Substitutions in a nanobody designed against a Lichenihabitans methyltransferase family protein

The target was a protein-L-isoaspartate O-methyltransferase family protein from Lichenihabitans, possibly just one domain of it. The site was an exposed strand edge, the loop leading into it and a neighboring hydrophobic patch on a helix. All structures here were modelled, so every effect on binding is a prediction rather than a measurement.

Target sequence: MTWSLPPGIVDRDDPERRSAEATASFLLRLRASGIRDLALLRAMEAVPRAIFVPHRYADLAGRDIALPIGCGQTMPEPSFVASVLEALSCTPQCRVLEVGAGTGYTTAILSRLVRDVVAMERFQDLAIEACARLDRLGITNATIDWEDGLDPHQKLGSFDRIVVHAGLDEAPLSLLGRLAPGGTLIYAENLASTQERRRSQTLMRITLDRDGGPLETAIRPSRLQGACKGRSAVL

Starting nanobody: EVQLQASGGGLVQAGGSLRLSCAASRSISDFNNMGWYRQAPGKQRELVASILRSNFEYYPDSVKGRFAISRDNAENTVYLQMNSLKPEDTAVYYCNTVSRDGEQFWGQGTQVTVSS

Co-folded model of the target and the binder:
Amino acid sequence: MTWSLPPGIVDRDDPERRSAEATASFLLRLRASGIRDLALLRAMEAVPRAIFVPHRYADLAGRDIALPIGCGQTMPEPSFVASVLEALSCTPQCRVLEVGAGTGYTTAILSRLVRDVVAMERFQDLAIEACARLDRLGITNATIDWEDGLDPHQKLGSFDRIVVHAGLDEAPLSLLGRLAPGGTLIYAENLASTQERRRSQTLMRITLDRDGGPLETAIRPSRLQGACKGRSAVL
Amino acid sequence: EVQLQASGGGLVQAGGSLRLSCAASRSISDFNNMGWYRQAPGKQRELVASILRSNFEYYPDSVKGRFAISRDNAENTVYLQMNSLKPEDTAVYYCNTVSRDGEQFWGQGTQVTVSS
């Protein structure tokens, strides 16, 4: 008995065919949301979100929604992740610092777009689980360290791209000092408003020209959780 | 829709100091970038100081240590303190802001002349 079909015969109930169709549907939704970066879409095609969601939410992995994860955290909707990464504007030569690796989903996508990723996660259980996912996917150009990431060790040097997946009350000046000339930093800024303002947050981009001159612009509204300094060991 | 008024230029001897002011017609707390540029006759405009809304400051090597940018949100004013002035600092100085959407606004220039 053979375990393979003859050439030219298609198994319409083939699990790989169903998975490919779900992936195509997911990518069409990203395009419909305005994502145009082809390299990014290919990277997101190669990194199935289902691996990174908690098992009880596996049926929701293909939907454009935020999902709860461990340690009281959330992972953002895929279209938001895609918009952040498109704005980050990576090249294959980039070295990236990622603050707030979470499940490792964005880390895995970045690993397909750049030379290497240094990711940091303040919650120990999240960092451990994210590392395990990267290992299972065979990703060798990304690391996830158990650190808050807001003031990375000087030995790590400078980065071409820095992304912070948490709301901050002000621009992360120590991270900006680690940004190479020609680099881009993205963070989410909590609105310091005149009234009842803790609910608003804006995704900000800082770019440096080749001489290091900074330019800051707003990109879009954001709803990321707040950042905290220090590491957290979850028993 | 944003008006910037630069002032404080003038004639000064080498080694002297000047303080430039740039008054904005709207709250400067809403701008992402504010900066000072200069342009000498026959040369391209160049950045000499920048301050982000986060208070990150940038200076090119030609003025680092001699120039200091600051802002006063209550007065909607950005300042450039220029110390140890040299004849090569002679230029028209312009202030600039960048909105949240990346649109740039420019003030009228103020002449700084440094005599030897």

Numbering is sequential along each chain, with no antibody scheme applied. Residues named below with numbers above 170 belong to the target, and the rest to the nanobody. The target's edge ran from P214 to A218, preceded by D211, G212 and G213, with L173, L176 and I206 forming the hydrophobic surface alongside. In the starting model, CDR1 and CDR3 hydrogen bonded to the edge, while CDR2 covered the loop and the patch and formed a salt bridge from R53 to the target's E189.

The first mutant was N33V + Y58T + R100F. N33 in CDR1 had hydrogen bonded to the backbone of P214 and E216 and rested against L215. Y58 in CDR2 had lain along D211 to P214, bonding to the D211 backbone, and R100 in CDR3 had bonded to T202 and, backbone to backbone, to A218. Predicted binding was far worse, and no reliable complex emerged. Losing an amide, a ring and a charged group together left the cause open.

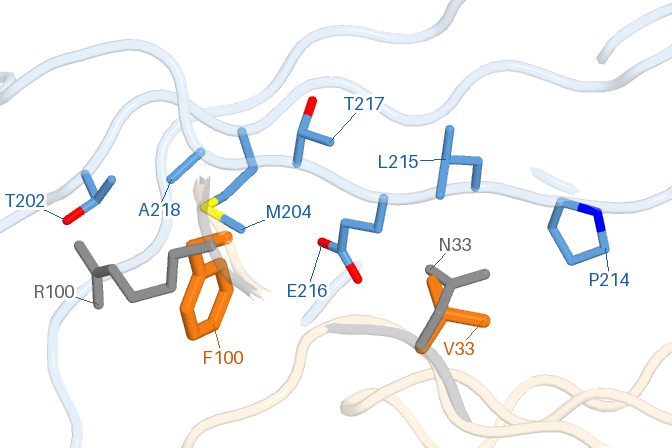
R100F and N33V overlaid on the earlier pose near T202, M204 and P214 to A218, with old side chains gray, new ones orange and target residues blue. Throughout, dashed lines are the polar contacts of just the one model drawn; the text goes by what most predictions agree on, which may be fewer bonds.

Y58R + V98M + R100S, also made from the start, replaced the ring on the loop, the CDR3 valine touching L215 and the arginine bonded to T202. The modelled interaction got much weaker. No placement was trustworthy; a flexible arginine may have covered the loop poorly, but the other substitutions could also have been responsible.

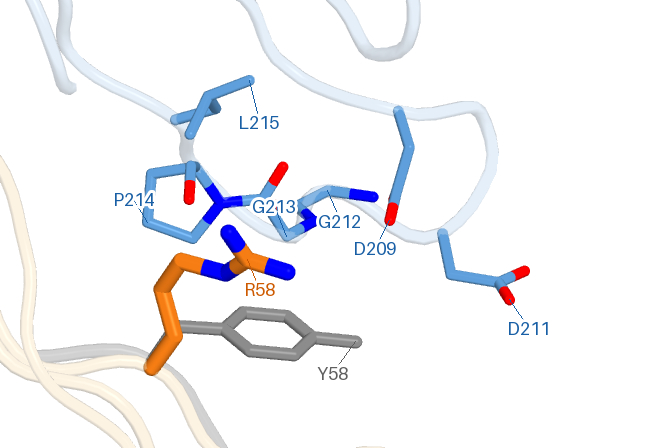
Y58R overlaid on the earlier pose beside D209 and D211 to L215.

N33R changed only the asparagine that bonded to the strand edge. It was expected to reduce affinity, and the binding mode became uncertain. Arginine can donate hydrogen bonds, but it is long and its side chain cannot accept them, so it probably matched the exposed backbone less well than an amide.

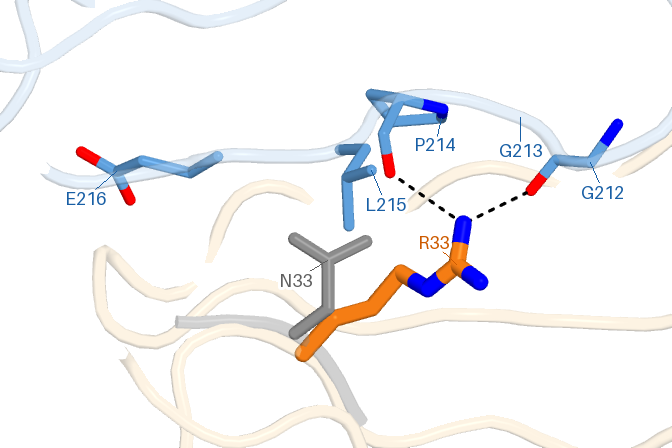
N33R with target residues G212 to E216.

N33Y + F56V altered that same asparagine and the CDR2 phenylalanine that sat against L173, L176 and P214. This mutant was predicted to bind far worse, with no dependable pose. Tyrosine may have crowded the edge, valine may have fallen short of the leucines, or both.

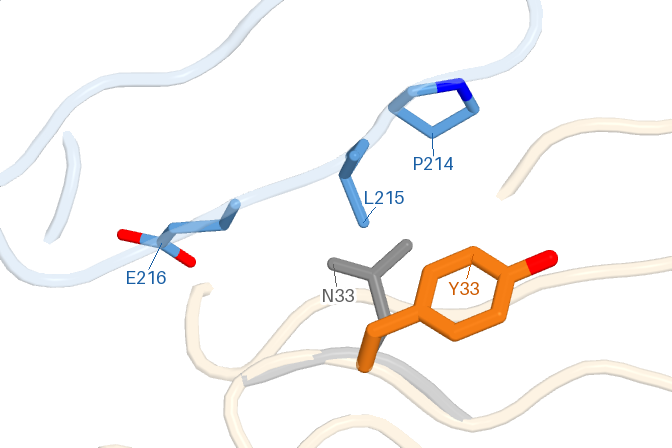
N33Y overlaid on the earlier pose near P214, L215 and E216.

F56W on its own enlarged the ring facing L173, L176 and P214. The modelled interaction got stronger, making this the best design so far. Tryptophan met the same residues, and its broader face probably buried more of their nonpolar surface.

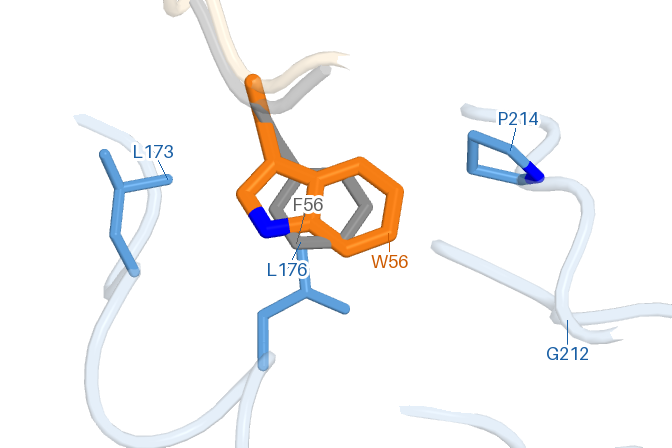
F56W among L173, L176, G212 and P214.

On that background, W56Y + Y58D + D101Y changed the rings on the leucine patch and the loop, plus a CDR3 aspartate with no lasting target contact. Predicted affinity fell sharply, and the complex could not be modelled with confidence. D58 would have put a negative charge near the target's D211 while removing a ring, a plausible but unisolated cause.

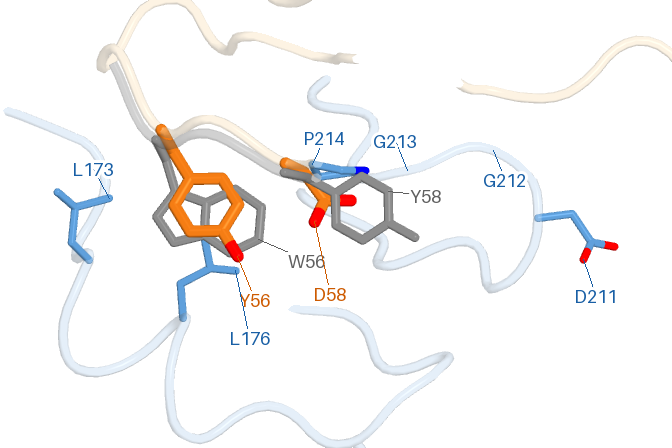
W56Y and Y58D near L173, L176 and D211 to P214.

N32G + Y58F removed a CDR1 side chain that lay against E216 and the hydroxyl of the tyrosine on the loop; N32 and Y58 had bonded to the backbones of E216 and D211, respectively. The pair was expected to enhance affinity and became the best design so far. Both hydrogen bonds disappeared and G32 only grazed E216, but F58 still covered D211 to P214. Compared with the parent, L52 gained contact with I206 and R53 formed a salt bridge with E216. A small resettling may have outweighed the lost bonds, though neither substitution could be credited alone.

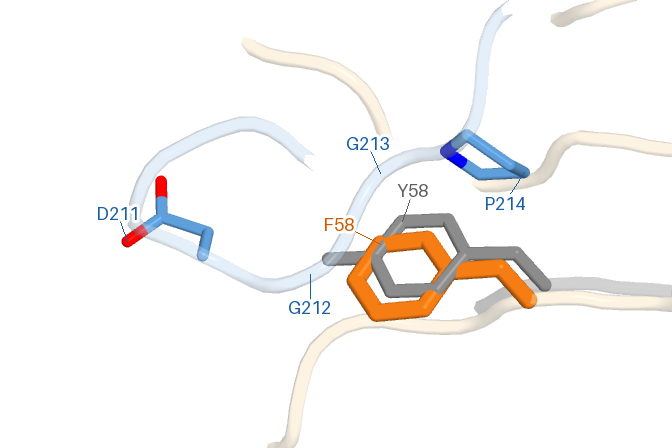
Y58F along D211, G212, G213 and P214.

N33S + S50I + L52M changed the amide on the edge, a CDR2 serine against P214 and the leucine that met I206 and P214. The mutant was predicted to bind much worse and had no convincing orientation. Serine may have been too short to replace the amide, while the other changes may have disturbed the fit around the proline.

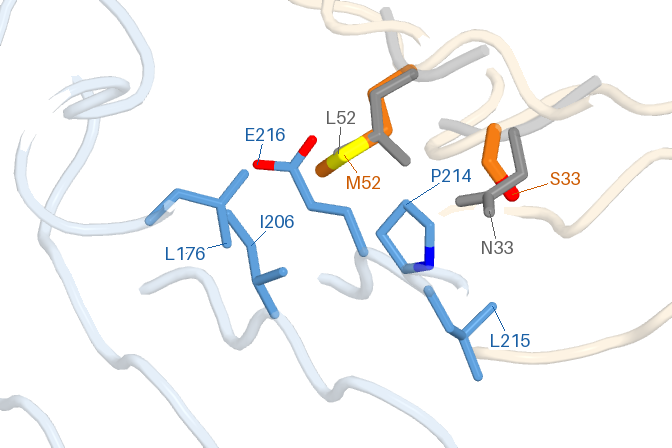
L52M and N33S near L176, I206 and P214 to E216.

F58L exchanged the ring lying over D211 to P214 for a branched aliphatic group. The modelled interaction got far weaker, with no reliable pose left. As a lone substitution, it suggested that hydrophobicity was not enough here. Glycines expose their flat peptide backbone, which a ring can probably cover better than leucine can.

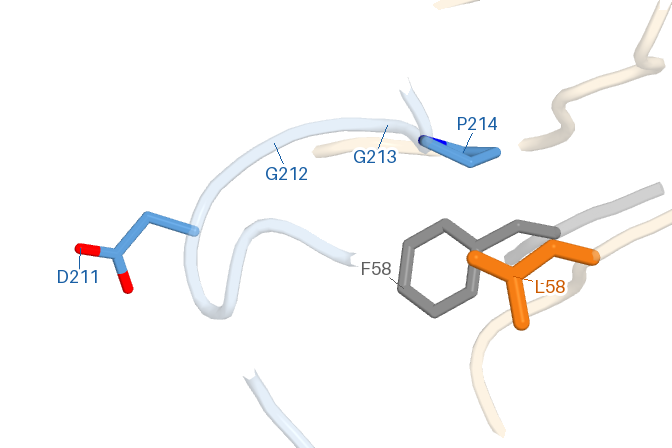
F58L beside D211 to P214.

S50F + L52K + F58Y changed three residues that all touched P214, with L52 also meeting I206 and F58 the loop. This was expected to reduce affinity greatly, and the model gave no dependable complex. Tyrosine had already been accommodated at 58, so bulk at 50 or a charge at 52 seemed likelier causes.

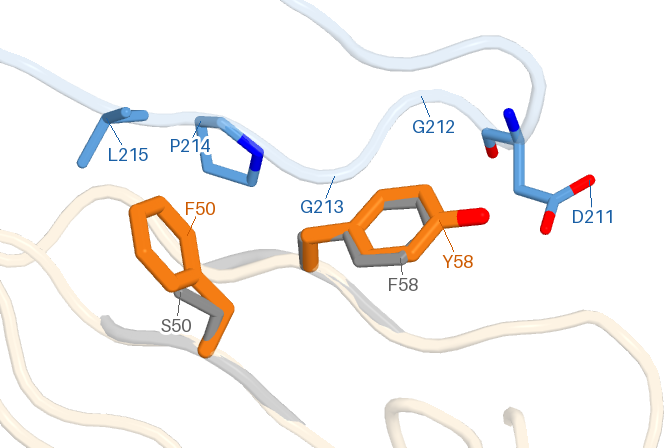
F58Y and S50F overlaid on the earlier pose beside D211 to L215.

G32T + S54A + F58H replaced the glycine brushing E216, a CDR2 serine skimming A171 and L173, and the ring on the loop. It was predicted to bind better and became the best design so far. T32 restored close contact and a backbone hydrogen bond with E216, while A54 remained peripheral. H58 lay over G212 to P214 and bonded to the G212 backbone, and R53 gained a hydrogen bond to Y187. Adding polar contacts while keeping a flat ring may have helped, but the contributions were not separated.

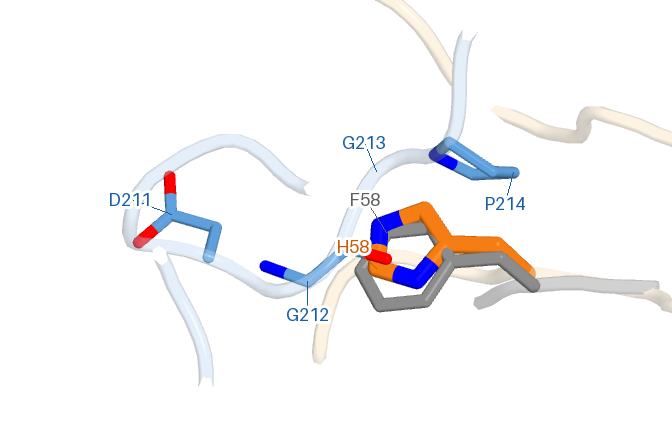
F58H beside D211, G212, G213 and P214.

N33I + L52F changed the amide bonded to P214 and E216 and the leucine against I206 and P214. Predicted binding was far worse, and the pose could not be trusted. Isoleucine has no polar group to offer the edge, and phenylalanine may have been too large for the leucine's space.

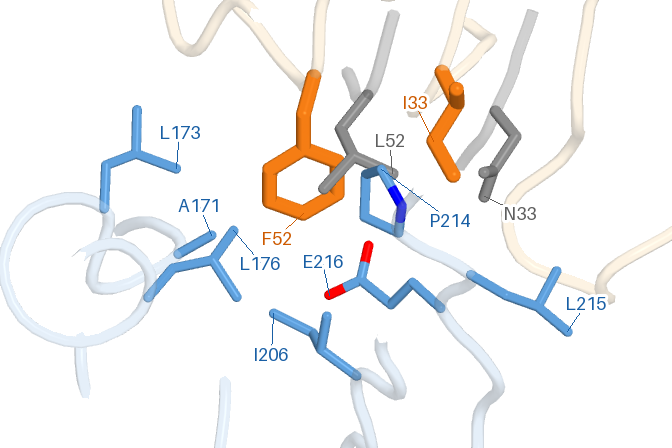
L52F and N33I near A171, L173, L176, I206 and P214 to E216.

R100K + Q104H came next. By then R100 formed a salt bridge with E189 and touched M204, besides pairing with the A218 backbone, whereas Q104 in CDR3 had no steady contact. Predicted affinity was essentially unchanged, and the mutant was not kept. K100 retained only the backbone pairing and H104 stayed clear of the target, suggesting that the arginine's side chain contacts were dispensable when a positive charge remained.

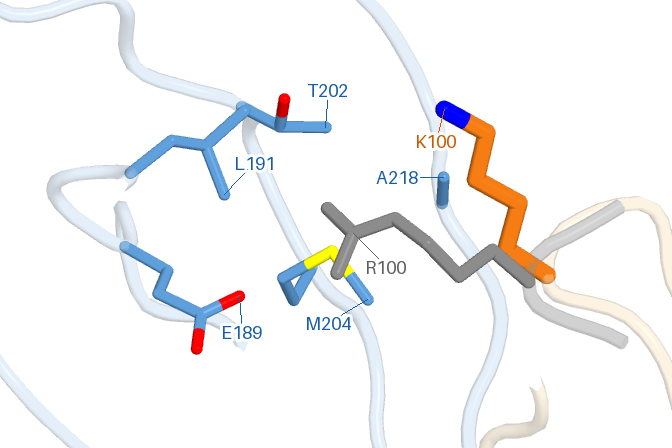
R100K near E189, L191, T202, M204 and A218.

S50R + V98S replaced the serine, now only brushing P214, and the valine against L215. The modelled interaction got much weaker, with no credible placement. Arginine may have crowded the proline, and serine would have offered the target's leucine little nonpolar surface.

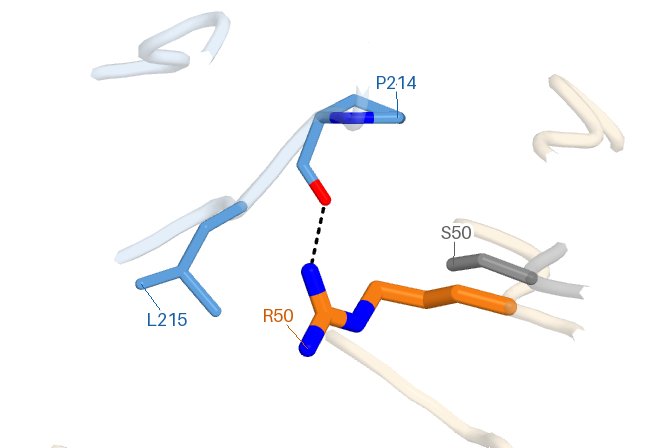
S50R beside P214 and L215.

S50R + R100I paired the same change near P214 with replacement of the arginine that reached E189, M204 and A218. It was predicted to bind far worse, although a pose could be interpreted. R50 bonded to the P214 backbone, while N33 lost its own bond there and R53 lost Y187. I100 kept the M204 contact and A218 pairing but had no salt bridge. R50 may have displaced a better partner for the edge, though the lost charge at 100 could also have mattered.

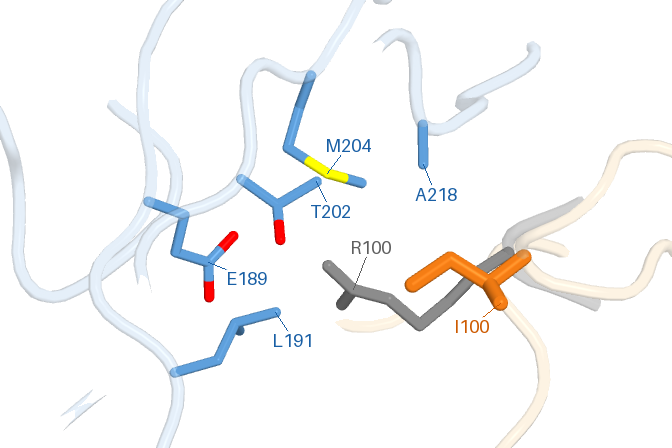
R100I near E189, L191, T202, M204 and A218.

V98I + R100K slightly enlarged the residue on L215 and again replaced the arginine at E189 and M204. The modelled interaction stayed about the same, so the best design so far stood. I98 still touched L215 and K100 held only the A218 pairing, which suggested that both positions tolerated close relatives.

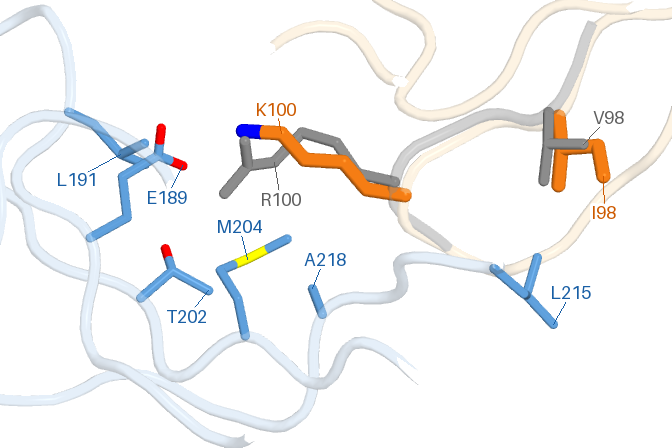
R100K and V98I near E189, L191, T202, M204, L215 and A218.

N33Q + N55G + H58Y lengthened the amide on the edge, removed a CDR2 side chain with no regular contact and replaced the histidine bonded to G212. The combination was expected to enhance affinity and was kept. Q33 preserved the bonds to P214 and E216 and the contact with L215. Y58 covered D211 to P214 without the G212 bond, and G55 lightly touched L173. A54 settled against A171 and R100 bonded to T202, while R53 lost Y187 and E216. Glycine may have let CDR2 sit closer, but no substitution was tested alone.

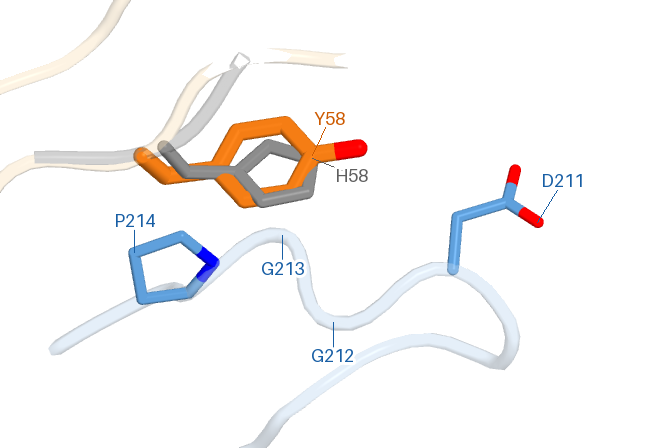
H58Y along D211 to P214.

That mutant was the best overall and was predicted to bind far better than the start. It carried N32T + N33Q + S54A + N55G + F56W, with position 58 back at tyrosine.

Final nanobody: EVQLQASGGGLVQAGGSLRLSCAASRSISDFTQMGWYRQAPGKQRELVASILRAGWEYYPDSVKGRFAISRDNAENTVYLQMNSLKPEDTAVYYCNTVSRDGEQFWGQGTQVTVSS

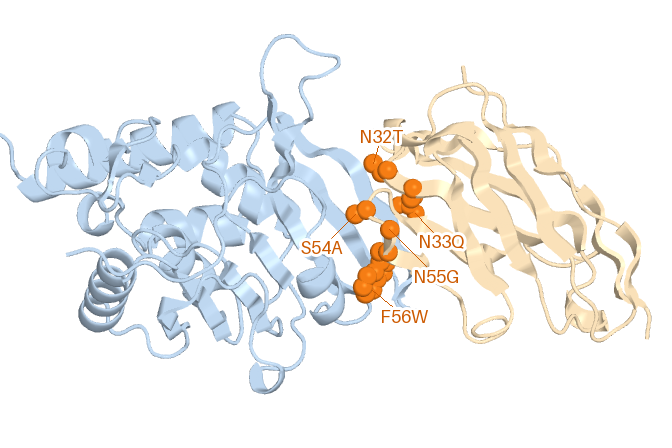
The final complex, with the target pale blue, the nanobody pale orange and side chains that differ from the start as orange spheres.

For this target, the predictions favored an amide at nanobody position 33 to bond with the P214 and E216 backbone, a large aromatic at 56 against L173 and L176, and a flat ring at 58 over the glycine loop. Tryptophan beat phenylalanine at 56, while tyrosine, phenylalanine and histidine all appeared in improved designs at 58. Around that core, they favored threonine at 32 beside E216, small residues at 54 and 55, leucine at 52 against I206, valine or isoleucine at 98 against L215, and arginine or lysine at 100, pairing through its backbone with A218. R53, which bridged to E189, was never varied. The clearest things to avoid were arginine at 33 and leucine at 58. Other non-amides at 33, other non-aromatics at 58, larger residues at 50, replacements for L52 and uncharged residues at 100 also went with poor predicted binding, but only in combinations, so those warnings are less certain.